The target is a DUF86 domain-containing protein from the Bacteroidota/Chlorobiota group, and the binder is a nanobody.

Target sequence: MGKTVRFFLEHMLDQTGYLIEASRGMTKADFLADRTLRLAFERSLEIIGEAVAKIDDDFKAAHPDIPWRKMRGMRNVVAHVYWEVDHDILWHVVQHDVPVLHEQLKAVLASL

Starting nanobody: EVQLVESGGGLVQAGGSLRLSCVASGITVEDAMIAWYRQPPGNERDWVATILRPLLKYADSVKGRFTVSRDNAKNTLYLQMNSLEPEDTATYYCWDVFLDIWGQGTLVTVSS

Predicted structure:
Amino acid sequence: MGKTVRFFLEHMLDQTGYLIEASRGMTKADFLADRTLRLAFERSLEIIGEAVAKIDDDFKAAHPDIPWRKMRGMRNVVAHVYWEVDHDILWHVVQHDVPVLHEQLKAVLASL
Amino acid sequence: EVQLVESGGGLVQAGGSLRLSCVASGITVEDAMIAWYRQPPGNERDWVATILRPLLKYADSVKGRFTVSRDNAKNTLYLQMNSLEPEDTATYYCWDVFLDIWGQGTLVTVSS
């Protein structure tokens, strides 16, 4: 019938893990010069936001310590960067916000 | 509850200045990704500026005239608008990008 909450959480964890590993040891200059990588990073943030939208409200209510709305809002970063701002913002989000979300996702999955 | 409340709008002559405030509650503005948008009468919302520490980004139409600053003690973001032109007439909003939360807006009218 439908996908499980675990399915969506695992996809989100996969995306945050990819972002962390793919950016490891990279400079901002390298990132800004690599259009393919930028598109991959944008897509990863969109997948995170879309996966959150598929998780039912009852599950989210049972885990109020998880920033569901912020994770949903990762796609807003992509839209904002694409139309309004440059890719400095995308880089900053991947470096400073994604690692925290990755640990939060690991903790939720471990509690299942 | 997370809220953003704008204030400081009003009527000002061309060439004048105004400072808008965006007061946050339920979040720490220092850690947030906040954008200023404006909606001219009868038009869609336009991006003005974005802050994501330490990054500050401005739309080309306002560069050199508008400045964003933050007062962490008051949990407040400011938009200092100088050298105002009639084209700056709009309702100004602050938006928390991650949380997808908008303030109510504050009207700025620039008369020629």

The site is largely helical. One target helix presents Arg69, Lys70, Gly73, Met74, Asn76 and Val77 and leads into a loop around Tyr82. A second helical stretch presents Val85, Asp88, Ile89, His92, Val93 and Asp97. The starting nanobody sets CDR3 mainly against the first helix, CDR2 against the second, and framework residues Tyr37 and Trp47 against the target's His80. Numbering is sequential along each chain and follows no antibody scheme.

All structures and binding outcomes here are computed, and none comes from experiment. Each design is built on, and compared with, the best one so far, called the template.

## Design 1: Pro54→Glu

Pro54→Glu, in CDR2, is predicted to be neutral. The proline only grazes the target's His92, and the glutamate finds no lasting partner. The binder's neighboring Arg53 settles against His92 without apparent benefit, and the starting nanobody remains the template.

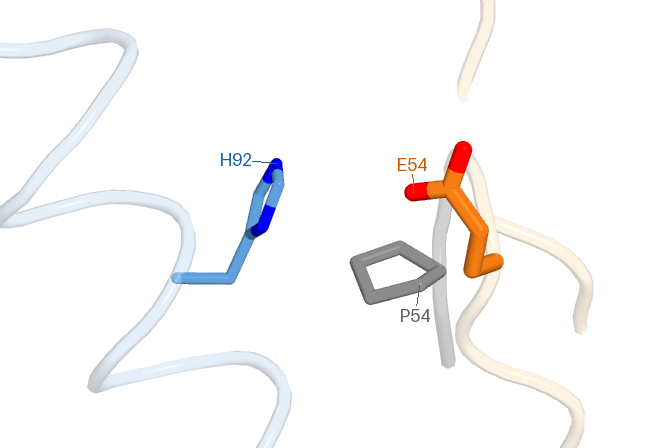
Pro54→Glu beside target His92, with the old side chain in gray, the new one in orange and target residues in blue. The close-ups each come from a single predicted structure, whose polar contacts are dashed; some don't hold up in repeat predictions, and the text doesn't count them.

## Design 2: Phe98→Trp/Leu99→Gly

The CDR3 pair Phe98→Trp/Leu99→Gly scores above the template. Phe98 lies against the target's Lys70, Met74, Val77, Val93 and Asp97, whereas the larger indole covers Arg69, Lys70, Gly73 and Val77. Target Gly73 has no side chain, so it plausibly offers a broad ring room to lie against the helix. Gly99 gives up the leucine's packing and its backbone hydrogen bond to target Arg69. The gain cannot be divided between the two mutations, and both carry forward.

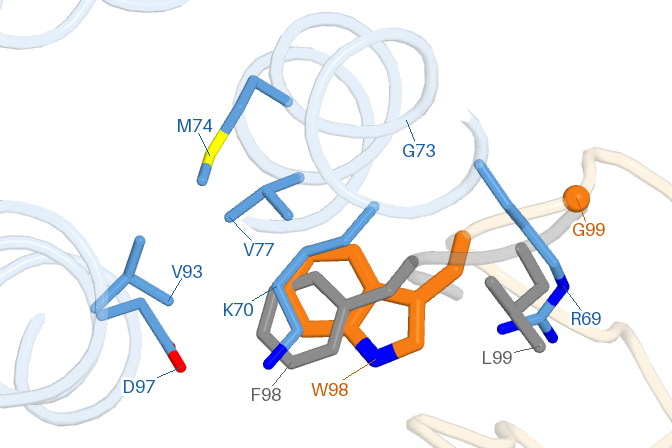
Phe98→Trp/Leu99→Gly with target Arg69, Lys70, Gly73 and Val77.

## Design 3: Pro54→Gln

Pro54→Gln is predicted to strengthen binding and joins the template. The glutamine has no stable contact of its own, but the binder's Arg53 gains a hydrogen bond to target His92 and a salt bridge to Asp97, despite approaching the positive Lys70. The benefit therefore seems indirect. Removing proline is not a sufficient explanation, because glutamate here brings no gain.

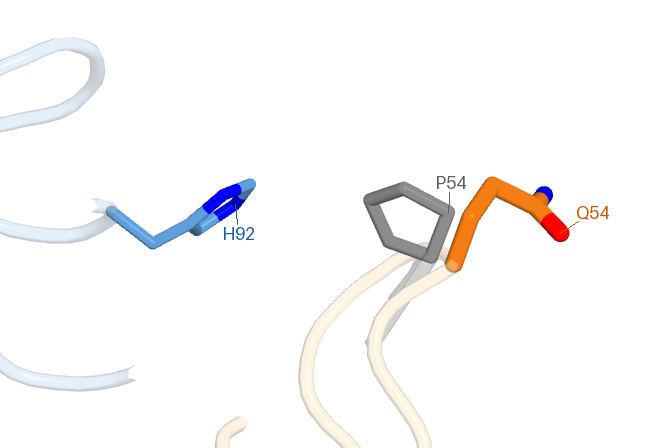
Pro54→Gln beside target His92.

## Design 4: Ile27→Thr/Trp98→Gly/Gly99→Glu

Ile27→Thr/Trp98→Gly/Gly99→Glu scores far below the template and is dropped. Position 98 loses nearly all its packing along the first helix, together with a backbone hydrogen bond to target Gly73. Glu99 forms a salt bridge with target Arg69, but the binder's Asp96 loses its own, and Thr27 lacks the isoleucine's contact with that arginine. The missing ring is the likeliest cause, though it is not tested alone.

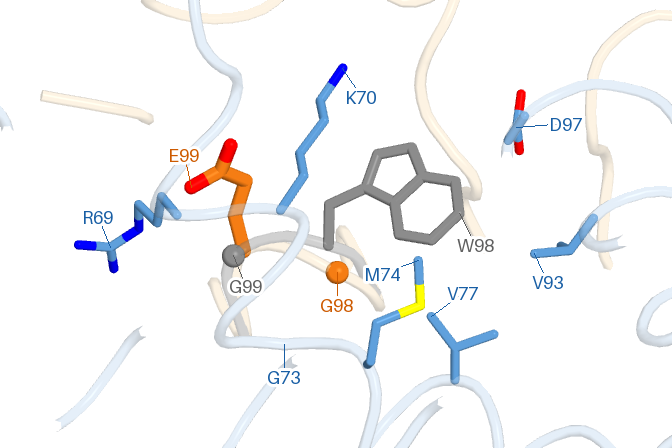
Trp98→Gly/Gly99→Glu with target Arg69, Lys70, Gly73 and Val77.

## Design 5: Leu52→Arg/Leu55→Phe/Asp96→Asn

Leu52→Arg/Leu55→Phe/Asp96→Asn is predicted to be strongly deleterious. Arg52 pairs with target Asp97, close to Lys70, while the binder's Arg53 loses its links to His92 and Asp97, as if one arginine displaced the other. Uncharged Asn96 cannot keep the salt bridge to target Arg69. Phe55 retains the leucine's contacts and adds target Asp88, but the combination is not kept.

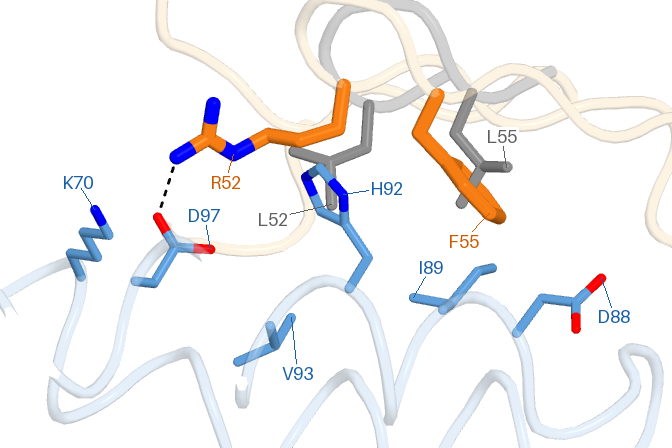
Leu52→Arg/Leu55→Phe with target Lys70, Asp88, Ile89, His92 and Asp97.

## Design 6: Asp100→Asn

With Asp100→Asn, the design scores level with the template, which stays unchanged. The aspartate rests against target Asn76, and the similarly sized asparagine only brushes it. Neither that contact nor the negative charge appears to contribute much.

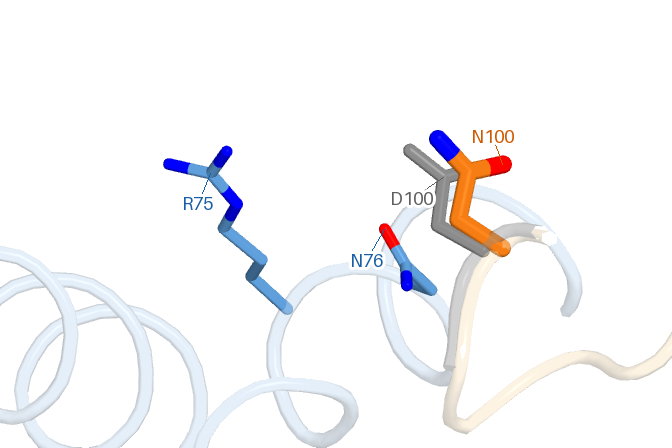
Asp100→Asn near target Arg75 and Asn76.

## Design 7: Ile27→Glu/Lys57→Met/Trp98→Gln

Ile27→Glu/Lys57→Met/Trp98→Gln is predicted to weaken binding and is set aside. Met57 preserves the lysine's packing against target Val85 and Ile89 but loses its salt bridges to Asp86 and Asp88. Gln98 hydrogen-bonds to the backbone of target Lys70, yet offers less surface than tryptophan and no longer covers Arg69. Glu27 trades packing for a salt bridge with that arginine. The losses at 57 and 98 may both matter.

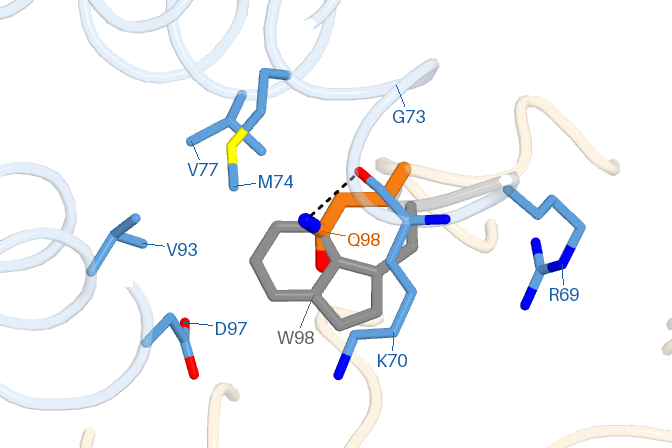
Trp98→Gln with target Arg69, Lys70, Gly73 and Val77.

## Design 8: Leu55→Arg

On its own, Leu55→Arg scores far below the template. The leucine sits against target Ile89 and His92. Arginine leaves His92, lying along Asp88 and Ile89 and forming a salt bridge with Asp86. The binder's Trp47 and Trp95 also lose their respective contacts with target Val85 and His80. A new charge pair apparently cannot repay this disturbed packing, so leucine stays.

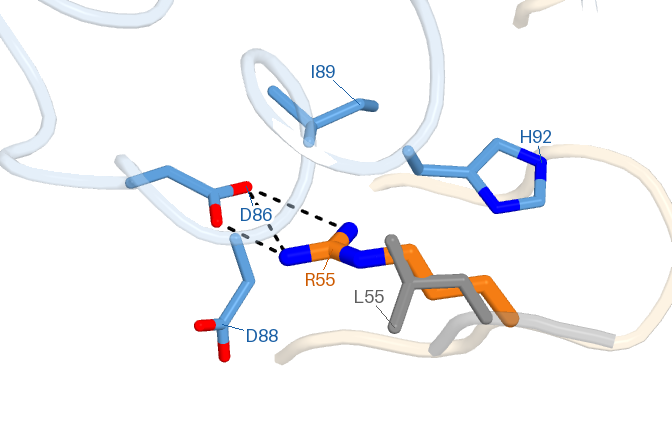
Leu55→Arg among target Asp86, Asp88, Ile89 and His92.

## Design 9: Lys57→Asn/Trp95→Asn/Asp100→Trp

The combination Lys57→Asn/Trp95→Asn/Asp100→Trp is predicted to be deleterious. The short Asn57 hydrogen-bonds to target Glu84 but gives up the lysine's packing and salt bridges. Asn95 loses the tryptophan's hold on target Asn76 and His80, while Trp100 simply meets Asn76 as the aspartate does. Shrinking two well-engaged side chains probably explains the decline, and the template stands.

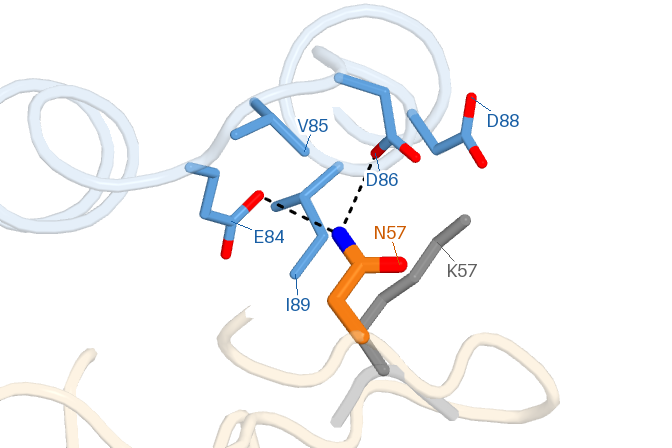
Lys57→Asn with target Glu84, Val85, Asp86, Asp88 and Ile89.

## Design 10: Thr50→Asn/Leu52→Ala/Leu55→Pro

Thr50→Asn/Leu52→Ala/Leu55→Pro is predicted to weaken binding greatly and is discarded. Ala52 hardly reaches target His92, Pro55 loses touch with Ile89 and His92, and position 50 switches its hydrogen bond from target His80 to Asp86. The nanobody shifts, and its Trp47 comes away from target His80, Glu84 and Val85. This suggests that the original CDR2 side chains together help seat the framework.

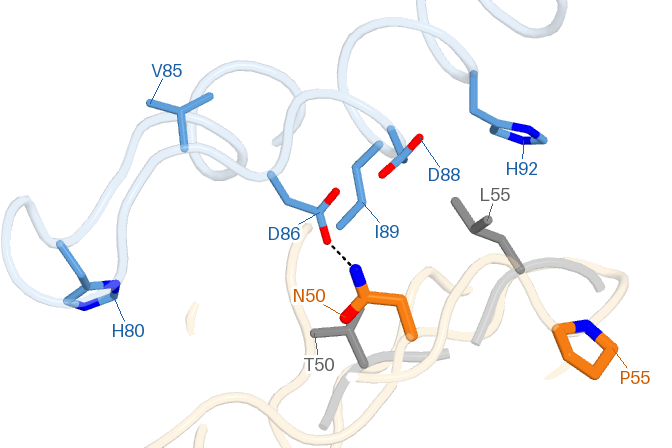
Thr50→Asn/Leu55→Pro with target His80, Asp86, Ile89 and His92.

## Design 11: Ile27→Thr/Gly99→Asn/Asp100→Glu

The prediction for Ile27→Thr/Gly99→Asn/Asp100→Glu is neutral, so the template is retained. Contact with target Arg69 is lost at position 27 and gained at 99. The longer Glu100 reaches a salt bridge with target Arg75 and a hydrogen bond with Asn76. These gains may be offset elsewhere, as the binder's Trp47 loses packing and its Thr50 loses the hydrogen bond to target His80.

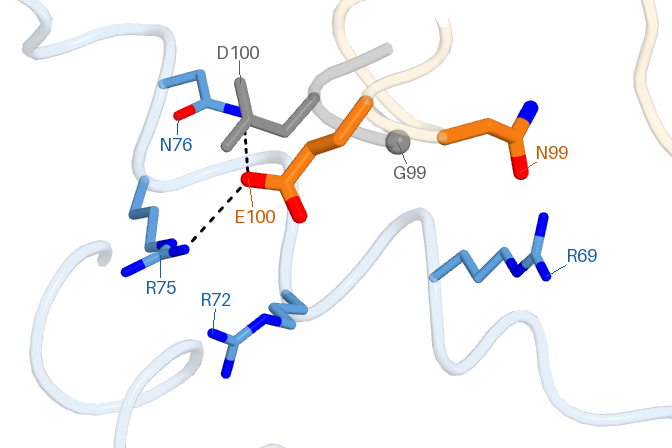
Gly99→Asn/Asp100→Glu with target Arg69, Arg72, Arg75 and Asn76.

## Design 12: Leu52→Val/Gly99→Asp

Leu52→Val/Gly99→Asp scores below the template and is not adopted. The smaller Val52 still touches target His92. Asp99 forms a salt bridge with target Arg69 while the binder's Asp96 loses one, the same exchange seen with Glu99. Since the binder's Met33 and Arg53 actually gain packing, the contacts do not clearly explain the drop.

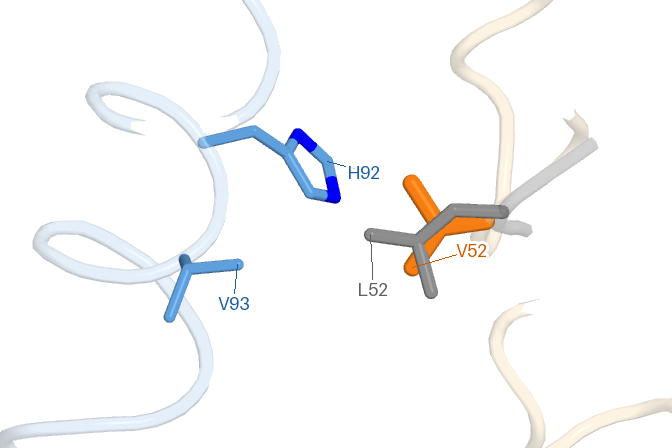
Leu52→Val beside target His92 and Val93.

## Design 13: Arg53→Tyr/Gln54→Glu/Gly99→Leu

With Arg53→Tyr/Gln54→Glu/Gly99→Leu, binding is predicted to weaken. Tyr53 leans on target His92 but replaces neither the arginine's hydrogen bond there nor its salt bridge to Asp97, and Glu54 only skims the surface. Leu99 meets target Arg69, while the binder's Asp96 loses its bridge to that residue and Trp98 its packing against target Gly73. Either loop could be responsible, and none of the mutations is kept.

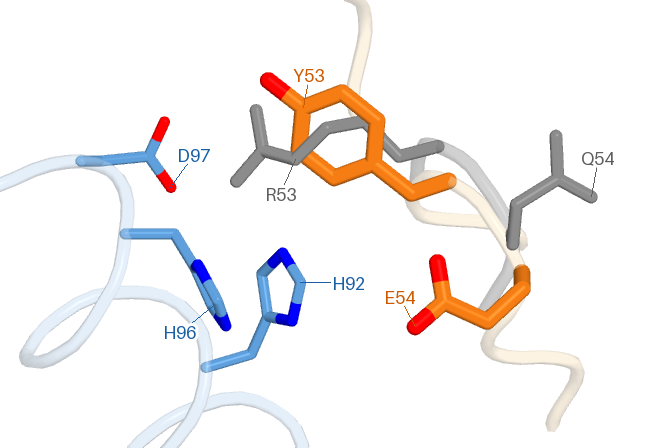
Arg53→Tyr/Gln54→Glu with target His92, His96 and Asp97.

## Design 14: Thr28→Glu/Lys57→Tyr/Val97→Ala

Thr28→Glu/Lys57→Tyr/Val97→Ala is predicted to be beneficial and becomes the template. Tyr57 gives up the lysine's salt bridges but spreads over target Val85, Asp88 and Ile89 and hydrogen-bonds to Asp88. A ring with a polar tip plausibly suits this partly nonpolar, partly acidic patch. Ala97 sheds the valine's packing yet keeps the backbone hydrogen bond to target Asn76, and the binder's Met33 now reaches target Val77. Position 28 has no lasting contact before or after. No mutation can be credited individually.

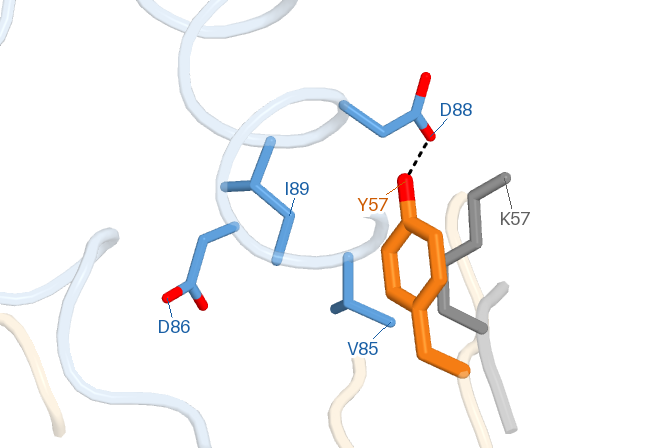
Lys57→Tyr with target Val85, Asp86, Asp88 and Ile89.

## Design 15: Arg53→Gly/Ala97→Leu/Trp98→Leu

Arg53→Gly/Ala97→Leu/Trp98→Leu scores far below the template and goes no further. The nanobody cannot be placed reliably, so its new contacts are unknown. The mutations remove both the arginine that holds target His92 and Asp97 and the indole lying along the first helix, which may loosen the two loops at once. Added bulk at position 97 could also contribute.

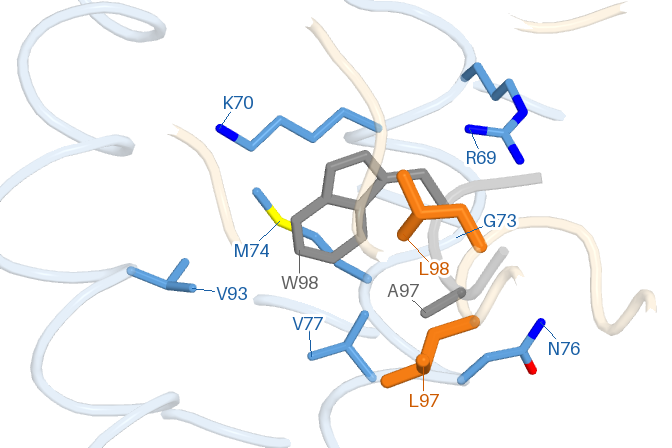
Ala97→Leu/Trp98→Leu with target Arg69, Lys70, Gly73, Asn76 and Val77.

## Design 16: Ile27→Glu/Val29→Ile/Asp100→Asn

Ile27→Glu/Val29→Ile/Asp100→Asn scores above the template, and all three mutations carry forward. Glu27 makes only glancing contact with target Arg69, where the isoleucine packs, and the binder's Val2 now rests against that arginine. Position 29 still has no regular partner, and position 100 still just brushes target Asn76. Asp100→Asn is neutral alone on an earlier template, which hints at a CDR1 effect, but the contacts leave the gain largely unexplained.

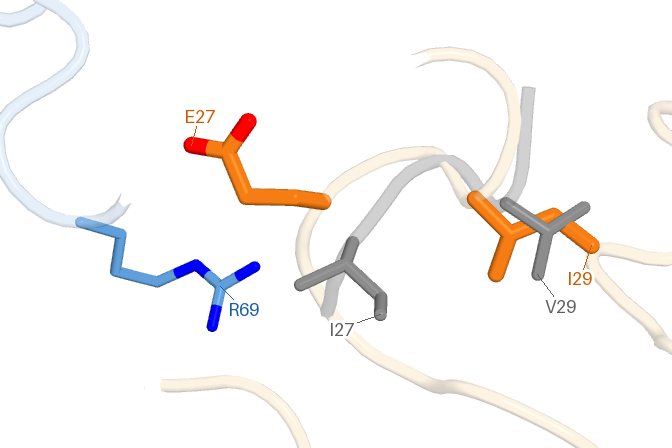
Ile27→Glu/Val29→Ile with target Arg69.

## Design 17: Glu27→Gly

Glu27→Gly is predicted to be neutral, and the template keeps its glutamate. Glycine loses only a faint contact with target Arg69, suggesting that the acidic side chain itself adds little.

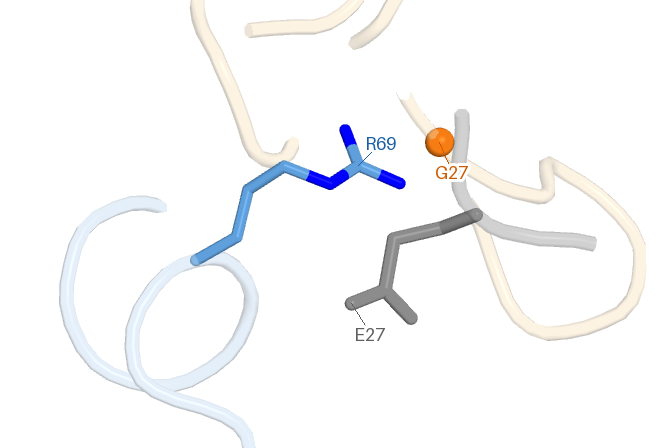
Glu27→Gly near target Arg69.

## The resulting nanobody

Design 16 is the best overall and scores far above the starting nanobody, with a confidently predicted interface. It carries Ile27→Glu/Thr28→Glu/Val29→Ile in CDR1, Pro54→Gln/Lys57→Tyr in CDR2, and Val97→Ala/Phe98→Trp/Leu99→Gly/Asp100→Asn in CDR3.

Final sequence: EVQLVESGGGLVQAGGSLRLSCVASGEEIEDAMIAWYRQPPGNERDWVATILRQLLYYADSVKGRFTVSRDNAKNTLYLQMNSLEPEDTATYYCWDAWGNIWGQGTLVTVSS

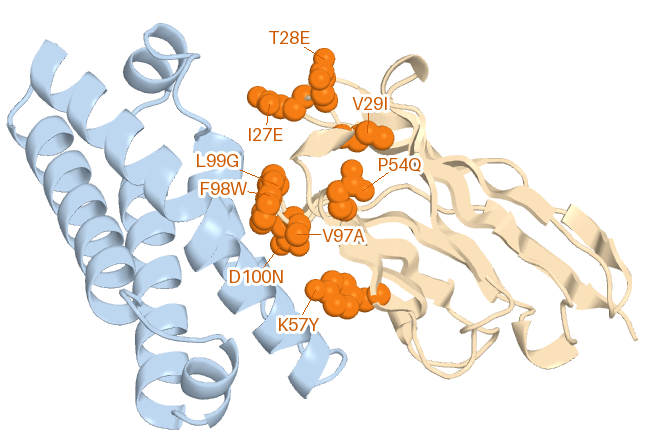
The final complex, with the target in pale blue, the binder in pale orange and side chains that differ from the start as orange spheres.

## What the predictions favor

Against the first helix, the predictions favor a large, flat aromatic at binder position 98, where tryptophan covers target Arg69, Lys70, Gly73, Met74 and Val77. Every design that replaces this tryptophan scores lower, although each also carries other mutations. Beside it, the binder's Asp96 pairs with target Arg69, and alanine suffices at 97, whose hydrogen bond to target Asn76 uses the backbone. Glycine suits position 99 and asparagine appears tolerable, whereas designs that introduce glutamate, aspartate or leucine there lose the Asp96 salt bridge.

Against the second helix, the favored binder residues are Arg53 for target His92 and Asp97, Gln54 as its apparent indirect support, and Leu55 for packing against His92. Binder position 57 seems to need enough reach to cover target Val85 and Ile89, preferably with a polar end, as in tyrosine or lysine. The binder's Met33, Trp47 and Trp95 supply nonpolar packing between the two regions, while positions 27 and 100 are comparatively permissive.

The predictions argue against shrinking the binder's large contact residues, replacing Arg53, placing arginine at 55, or adding a salt bridge that displaces an existing one or costs established packing.